A phenylalanine, the only aromatic residue of the site, sits in a loop near a leucine on our target, an anti-sigma factor antagonist from a Leptospiraceae bacterium. The binder is a nanobody. Every structure here is modelled, and every effect on binding is predicted from those models rather than measured.

Target: MVEFEHINHPTHTIIALKGEVDLYGVGDLKKELMKYIEENKDSINSLAIDMSQLKYMDSSGIALMANLQKKVKAQGGKFYLLAVNEDIMNVLRLSALDSFFNIHESADALP

Starting nanobody: EVQLVESGGGLVQAGGSLRLSCVASGIDFKDSPNAWYRQPPGNERDWVATIYEDRTVYADSVKGRFTVSRDNAKNTLYLQMNSLEPEDTATYYCWDLFDEIWGQGTLVTVSS

Here is the predicted structure of the unmutated complex.
Amino acid sequence: MVEFEHINHPTHTIIALKGEVDLYGVGDLKKELMKYIEENKDSINSLAIDMSQLKYMDSSGIALMANLQKKVKAQGGKFYLLAVNEDIMNVLRLSALDSFFNIHESADALP
Amino acid sequence: EVQLVESGGGLVQAGGSLRLSCVASGIDFKDSPNAWYRQPPGNERDWVATIYEDRTVYADSVKGRFTVSRDNAKNTLYLQMNSLEPEDTATYYCWDLFDEIWGQGTLVTVSS
């Protein structure tokens, strides 16, 4: 089960994920996030996914993050992952995708 | 149906070259990160190279000798392997992130 919420920030759109992103929940999450990004495309200059409370993400979750990045970049925006824990970082490294994403420790570290 | 099919493997002498191909059907490579992996006999599958958004990244062991490229019109991923060494002997697999699929592999044997 995955939950998400918007976090107030003066210059970045931040969505925090909590729980687990896996095959069973990723479809609904994708639909919600893609709709949000499209409906707010004029106000989103950057989107950050805060993963500090995310317990688990498998390859389907990584694919979702990649597709979000694609959508945001197509609108002229920038995409970030925040607070990626070591287990998730290891999944990214095994695919050499840790450099594909813009990863930062927190919203305070964003440019 | 969605599948990746590798080809181009075979037996080659040390110092030689091979070009591997991976043809995709049912998906488009151009929108996805793609990678080559290899599994040496009796060992784990190791990452070799990744291509995305015109950027390429290589494992240290192959940097300077291998080149990954993609022909979007032919929906084909390539791995040009030069200066082959016996340690490059492995089954080589291609991989697509967005669709999370692997090919069946092509065997490369480098003899001394």
């Amino acid at each position: 089960m995955v939950e998400f919420e918007h976090i107030n920030h003066p210059t970045h759109t931040i969505i925090a994920l909590k729980g687990e992103v896996d095959l069973y929940g990723v479809g609904d999450l994708k639909k919600e996030l893609m709709k949000y990004i499209e409906e707010n495309k004029d106000s989103i200059n950057s989107l950050a996914i805060d993963m500090s409370q995310l317990k688990y993400m498998d390859s389907s979750g990584i694919a979702l993050m990649a597709n979000l990045q694609k959508k945001v970049k197509a609108q002229g925006g920038k995409f970030y992952l925040l607070a990626v824990n070591e287990d998730i970082m290891n999944v990214l490294r095994l695919s050499a995708l840790d450099s594909f994403f813009n990863i930062h420790e927190s919203a305070d570290a964003l440019p | 149906e969605v599948q990746l099919v590798e080809s181009g493997g075979g037996l080659v002498q040390a110092g030689g070259s091979l070009r591997l191909s991976c043809v995709a059907s049912g998906i488009d490579f151009k929108d996805s990160p793609n990678a080559w992996y290899r599994q040496p006999p009796g060992n784990e599958r190791d990452w070799v190279a990744t291509i995305y958004e015109d950027r390429t990244v290589y494992a240290d062991s192959v940097k300077g000798r291998f080149t990954v490229s993609r022909d979007n019109a032919k929906n084909t991923l390539y791995l040009q392997m030069n200066s082959l060494e016996p340690e490059d002997t492995a089954t080589y697999y291609c991989w697509d992130l967005f669709d999370e699929i692997w090919g069946q592999g092509t065997l490369v044997t480098v003899s001394s």

Numbering is sequential along each chain, with no antibody scheme. Initially, binder Pro33 rests on target Leu97 and Phe100, while binder Tyr52 engages target Ser99 and Phe100. In CDR3, the binder's own Leu97 and Phe98 lie against the helix carrying target Ala66.

## Design 1: charges in CDR1 and CDR2

The K30E/E53R/R55K variant is predicted to bind better and becomes the working design. Binder Lys55 lies against target Ala96 and pairs with Asp98, where arginine only grazed Ser99. Binder position 53 gives up its salt bridge to target Lys73, and position 30 makes no lasting contact either way. The nanobody shifts, bringing its Trp47 and Thr50 onto target Leu94. The new salt bridge may help, but no swap is tested alone.

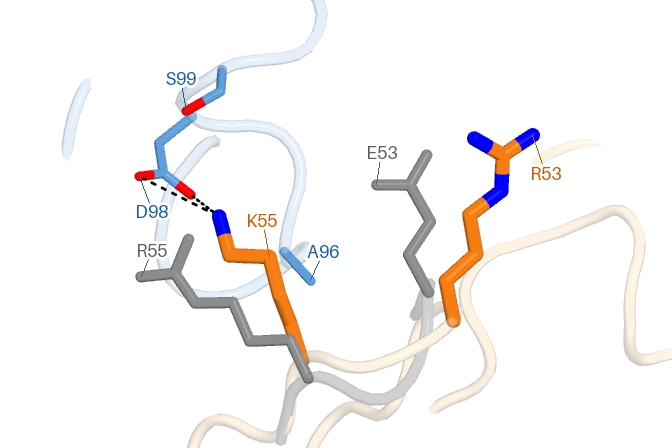
R55K and E53R near target Ala96, Asp98 and Ser99, with the old binder laid onto the new pose, old side chains gray, new ones orange and target residues blue. Throughout, dashed lines are the polar contacts of just the one model drawn; the text counts only contacts that most of the models share.

## Design 2: serine at 33

P33S on the binder leaves predicted binding about flat, so proline stays. This CDR1 serine keeps proline's contact with target Leu97 and adds a hydrogen bond to the backbone of target Ser95. Perhaps that bond only repays the cost of taking a hydroxyl out of water.

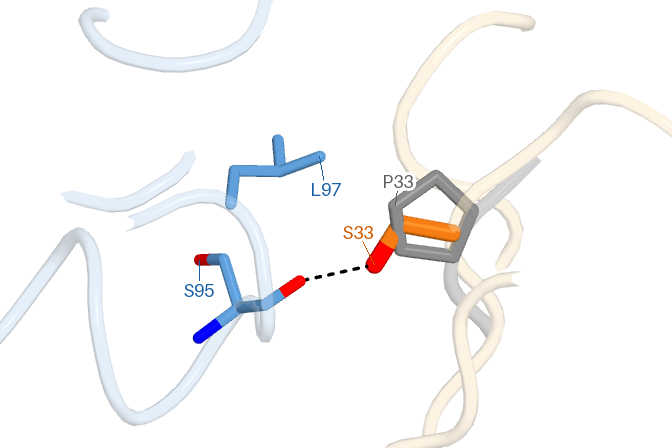
P33S beside target Ser95 and Leu97.

## Design 3: positions 52, 57 and 97

With Y52L/V57E/L97I in place, predicted binding falls sharply. In the working design, binder Tyr52 and Leu97 both touch target Leu97, and binder Val57 covers target Ala96. The variant cannot be placed reliably. Reshaping this nonpolar patch while adding a charge may be too disruptive, though the effects cannot be separated.

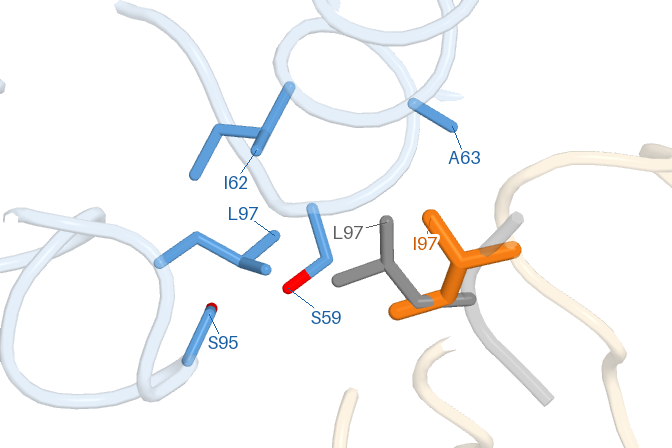
L97I among target Ser59, Ile62, Ala63, Ser95 and Leu97.

## Design 4: methionine at 98

The binder is altered by F98M, and its modelled grip loosens. The phenylalanine ring in CDR3 nestles against target Ala66, Leu97 and Phe100; with methionine, no trustworthy pose emerges. Both are hydrophobic, so a flexible chain is probably a poor substitute for a broad, rigid ring.

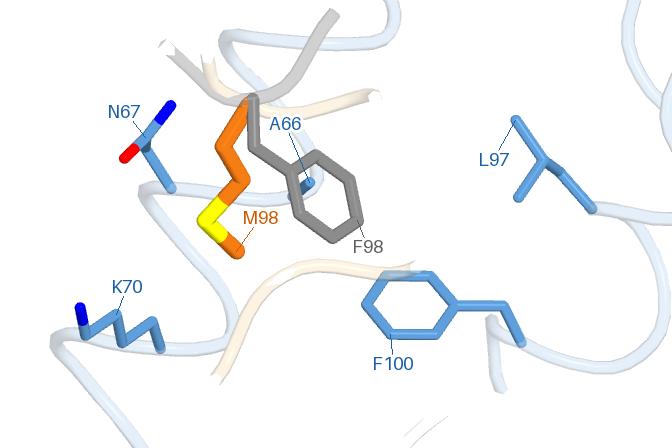
F98M near target Ala66, Leu97 and Phe100.

## Design 5: leucine at 98

The F98L variant is expected to bind worse and is dropped. Leucine keeps target Ala66 but trades Leu97 and Phe100 for Asn67 and Lys70. The pose shifts, breaking the hydrogen bond from binder Thr50 and the salt bridge from binder Lys55. The ring seems to help seat the whole nanobody, including CDR2.

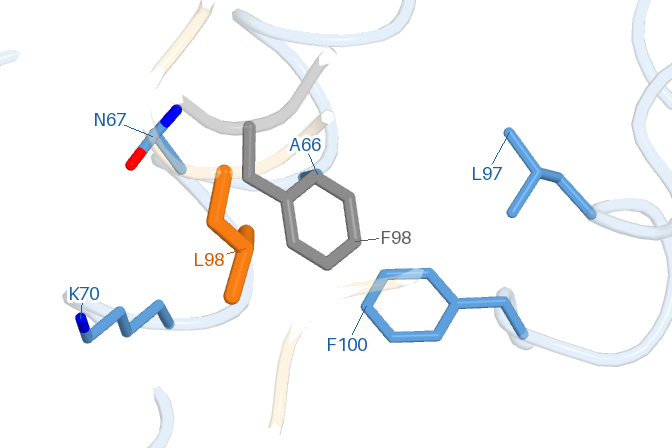
F98L with target Ala66, Asn67, Lys70, Leu97 and Phe100.

## Design 6: a swap in each CDR

P33Q/V57P/E100D takes predicted binding down from the working design. Binder Gln33 only brushes target Leu97, where proline sat snugly, while Pro57 still covers target Ala96. Binder Asp100 gives up glutamate's salt bridge to target Lys30 and hydrogen-bonds to target Ser59 and Ser60. The nanobody moves, and its Thr50 and Tyr52 lose contacts, which may outweigh the new bonds.

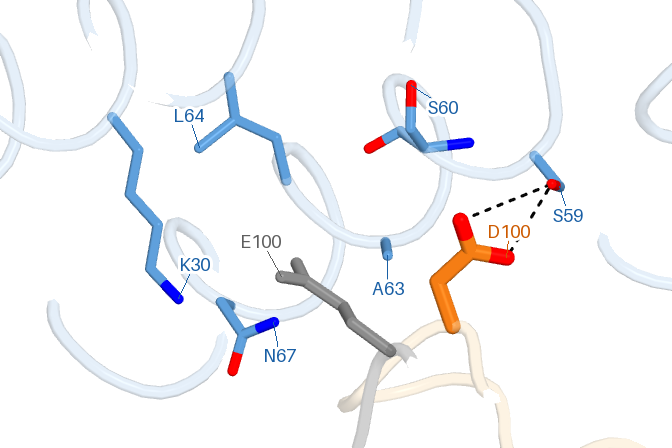
E100D near target Lys30, Ser59, Ser60 and Ala63.

## Design 7: positions 52, 95 and 97

With Y52R/W95Y/L97A in place, computed binding falls steeply, and the binder finds no convincing position. Its Trp95 only skimmed target Ser59, so the likelier causes are a charge replacing Tyr52 and a methyl replacing Leu97, both beside the target's Leu97. Neither is isolated here.

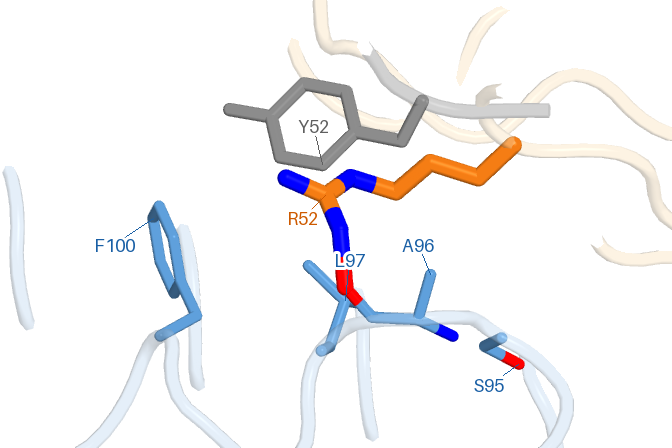
Y52R beside target Ser95, Ala96, Leu97 and Phe100.

## Design 8: positions 52, 57 and 98

The binder takes on Y52P/V57T/F98Y, and its predicted hold is greatly loosened. The original side chains cover target Ala66, Ala96, Leu97 and Phe100; the new arrangement is too uncertain to read. Proline could distort CDR2, while threonine and tyrosine bring hydroxyls to nonpolar contacts.

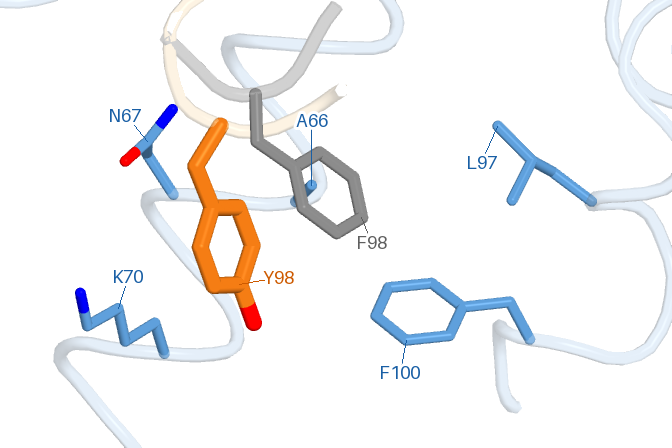
F98Y near target Ala66, Leu97 and Phe100.

## Design 9: isoleucines and a glutamine

The Y52I/V57Q/F98I variant is a drop, with weaker predicted binding. Binder Ile52 touches target Phe100 instead of Leu97, Gln57 stays on target Ala96, and Ile98 moves to target Asn67 and Lys70. Binder Thr50 and Lys55 lose their polar links in the shifted pose. This resembles F98L, suggesting that branched aliphatic chains cannot stand in for that ring.

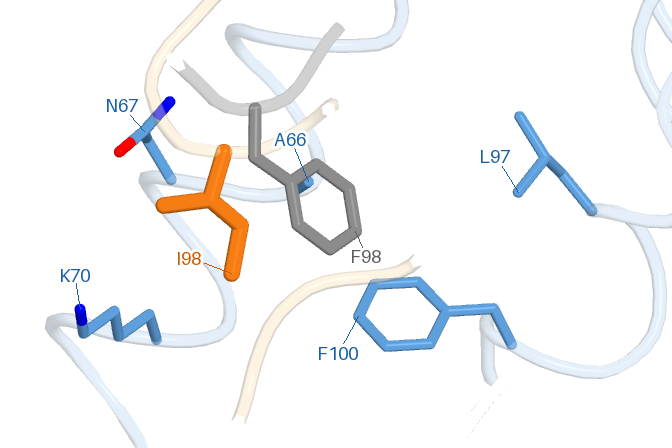
F98I with target Ala66, Asn67, Lys70, Leu97 and Phe100.

## Design 10: glutamine at 100

E100Q on the binder sends predicted binding far up, making this the working design. In CDR3, glutamate paired with target Lys30 and touched Ala63. Glutamine loses the salt bridge but keeps target Ala63, leans on Ser60 and hydrogen-bonds to the Ser59 backbone. An amide can donate a hydrogen bond, which a carboxylate cannot, and costs less to bury. That plausibly suits this small, uncharged stretch of helix.

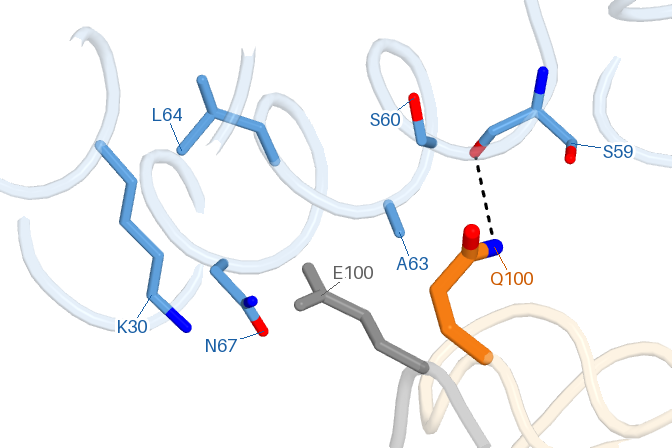
E100Q near target Lys30, Ser59, Ser60 and Ala63.

## Design 11: serine at 33 again

With P33S in the new working design, predicted binding falls. Serine again touches target Leu97 and bonds to the Ser95 backbone, but binder Leu97 now loses its contact with target Ser95. That loss may be why a previously neutral swap has a cost in this background.

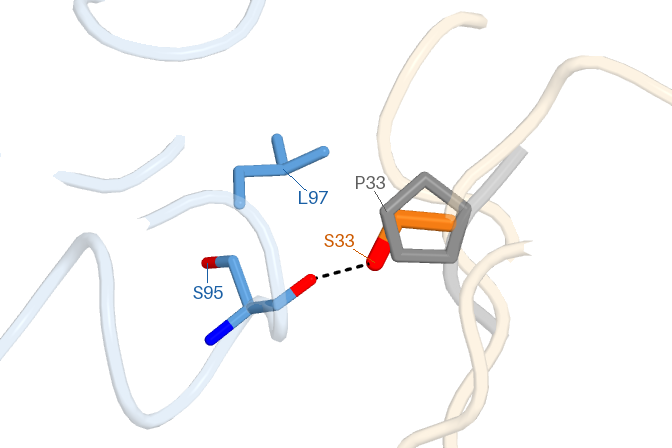
P33S with target Ser95 and Leu97.

## Design 12: glutamate at 32

The binder is altered by S32E, and its computed grip is much looser. Neither side chain at this CDR1 position steadily touches the target, so direct contacts do not explain it. Elsewhere, binder Thr50 and Lys55 lose hydrogen bonds and Tyr52 leaves target Leu97, suggesting an indirect effect on CDR2.

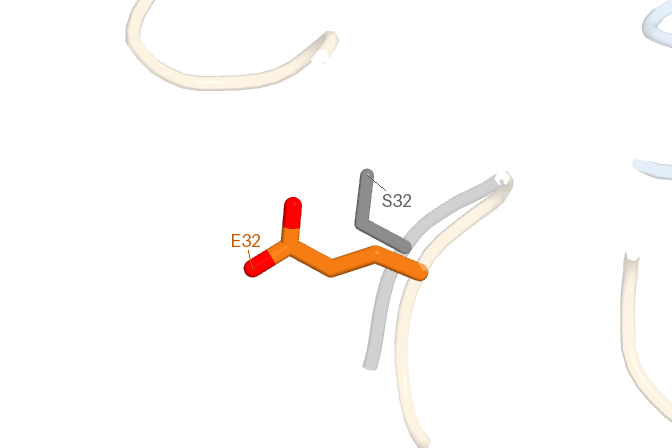
S32E with the old binder laid onto the new pose and no target residue near enough to draw.

## Design 13: valine at 50

The T50V variant is predicted to bind worse and is set aside. Valine has nearly threonine's shape, with a methyl for the hydroxyl. It still rests on target Ser95, but the hydrogen bond from CDR2 to the target's Leu94 backbone disappears, as does that from binder Gln100 to target Ser59. The hydroxyl appears to be what matters.

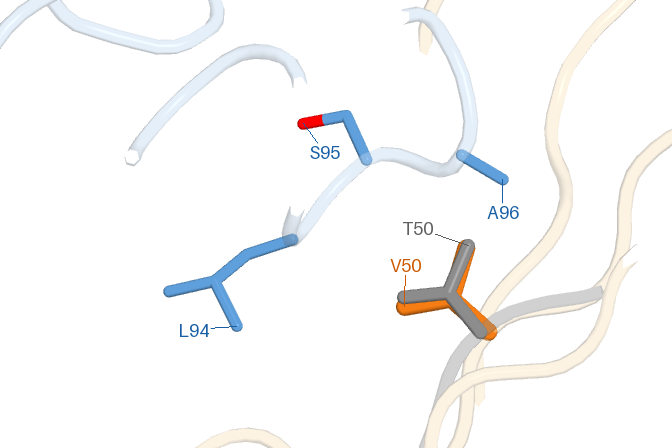
T50V beside target Leu94, Ser95 and Ala96.

## Design 14: lysine at 97

L97K on the binder brings expected binding far down. In the working design, this leucine tucks among target Ser59, Ala63 and Ser95; lysine yields no dependable pose. Those neighbours offer no countercharge, so burying an ammonium group there is probably expensive.

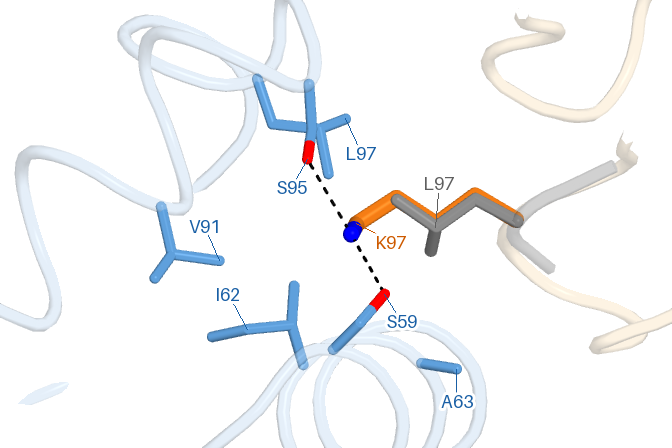
L97K among target Ser59, Ile62, Ala63, Val91, Ser95 and Leu97.

## Design 15: positions 28, 53 and 100

With D28I/R53K/Q100E in place, modelled binding falls a long way. Binder positions 28 and 53 have no steady partner before or after. Glu100 recovers the salt bridge to target Lys30 and bonds to Asn67, but leaves Ser59 and Ser60. Given design 10, this reversal probably accounts for much of the loss.

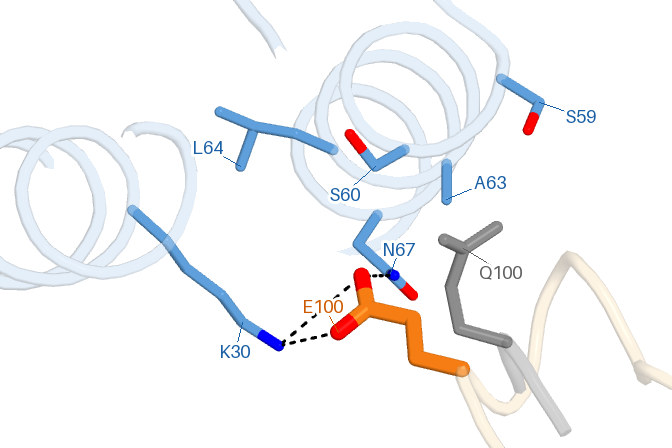
Q100E near target Lys30, Ser59, Ser60, Ala63 and Asn67.

## Design 16: glutamate at 54

The binder is altered by D54E, and its predicted grip stays about as it was. Neither acid at this CDR2 position engages the target steadily, and the charge is unchanged. The working design keeps aspartate.

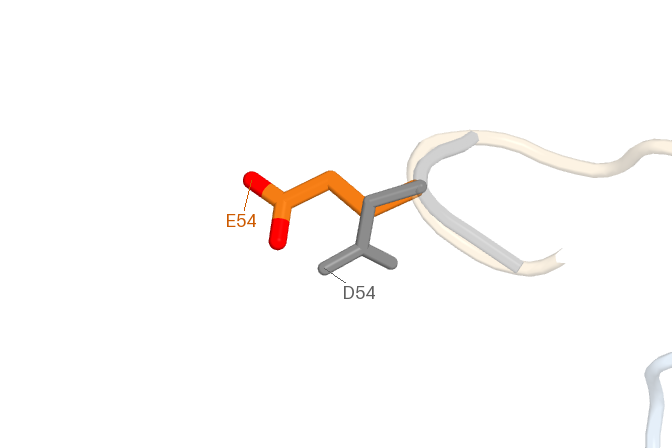
D54E, with no target residue close enough to show.

## Design 17: positions 33, 57 and 98

The P33S/V57D/F98E variant is dropped, with far worse predicted binding and no reliable placement. Acids replace the valine on target Ala96 and the ring against target Ala66, Leu97 and Phe100. Charges likely suit those nonpolar surfaces poorly, and P33S already carries a cost alone.

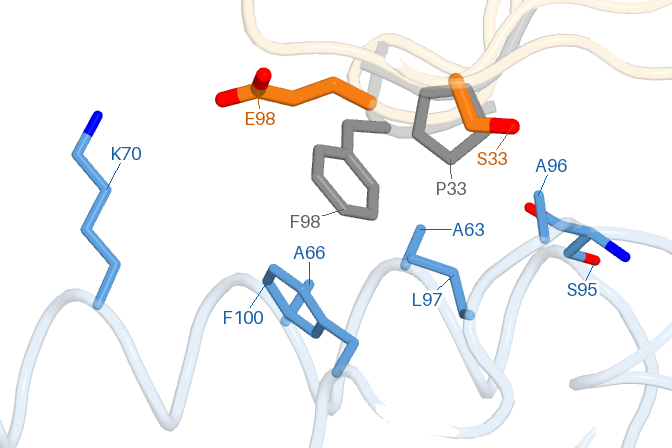
F98E and P33S, laid onto the earlier design's pose, near target Ala66, Ser95, Leu97 and Phe100.

## Design 18: asparagine at 100

Q100N on the binder takes predicted binding sharply down, so glutamine stays. Asparagine still touches target Ala63 and hydrogen-bonds to Ser59, but loses the backbone bond and the Ser60 contact. The pose shifts, pulling binder Tyr52 off target Leu97 and moving the bond from binder Thr50 to target Ser95. The amide apparently needs glutamine's extra methylene to reach.

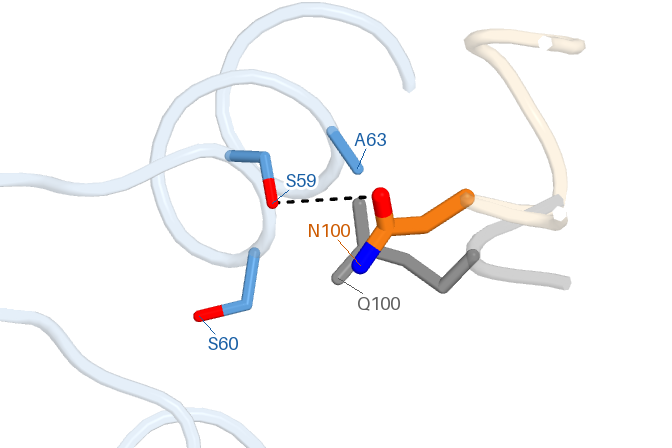
Q100N beside target Ser59, Ser60 and Ala63.

## What this target wants

The best overall is design 10, carrying K30E/E53R/R55K/E100Q. It is predicted to bind far better than the start, with moderate confidence in the modelled interface.

Final nanobody: EVQLVESGGGLVQAGGSLRLSCVASGIDFEDSPNAWYRQPPGNERDWVATIYRDKTVYADSVKGRFTVSRDNAKNTLYLQMNSLEPEDTATYYCWDLFDQIWGQGTLVTVSS

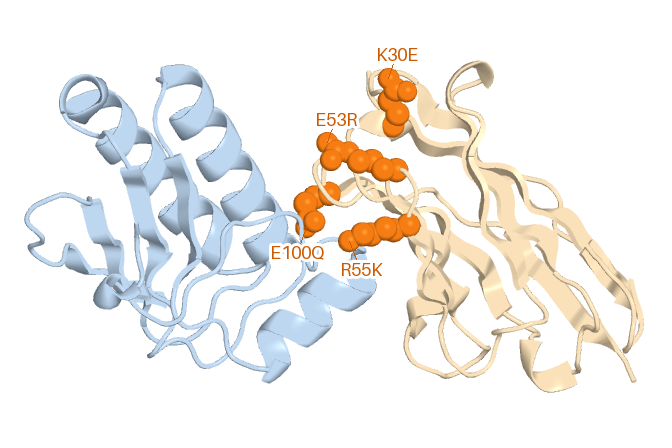
The final complex, with the target pale blue, the binder pale orange and the side chains changed by K30E/E53R/R55K/E100Q as orange spheres.

The predictions favor a nonpolar centre around target Leu97 and Phe100, covered by binder Pro33, Tyr52 and Phe98. The case for phenylalanine at 98 is direct, whereas Tyr52 is only ever swapped alongside other residues. Binder Leu97 fills the space among target Ser59, Ala63 and Ser95, while binder Val57 and framework Trp47 cover target Ala96 and Leu94.

Around that centre, they favor neutral side chains that reach the target's backbone: binder Thr50 to Leu94, and especially binder Gln100 to Ser59. Binder Lys55, meeting target Asp98 and Ser99, fits the rim, though its contribution is never isolated.

They disfavor lysine at binder 97, aliphatic replacements at 98, loss of the hydroxyl at 50, serine at 33 alongside Gln100, and an acid or shorter amide at 100. Glutamate at binder 32 is also predicted to be costly, even without a steady contact with the target.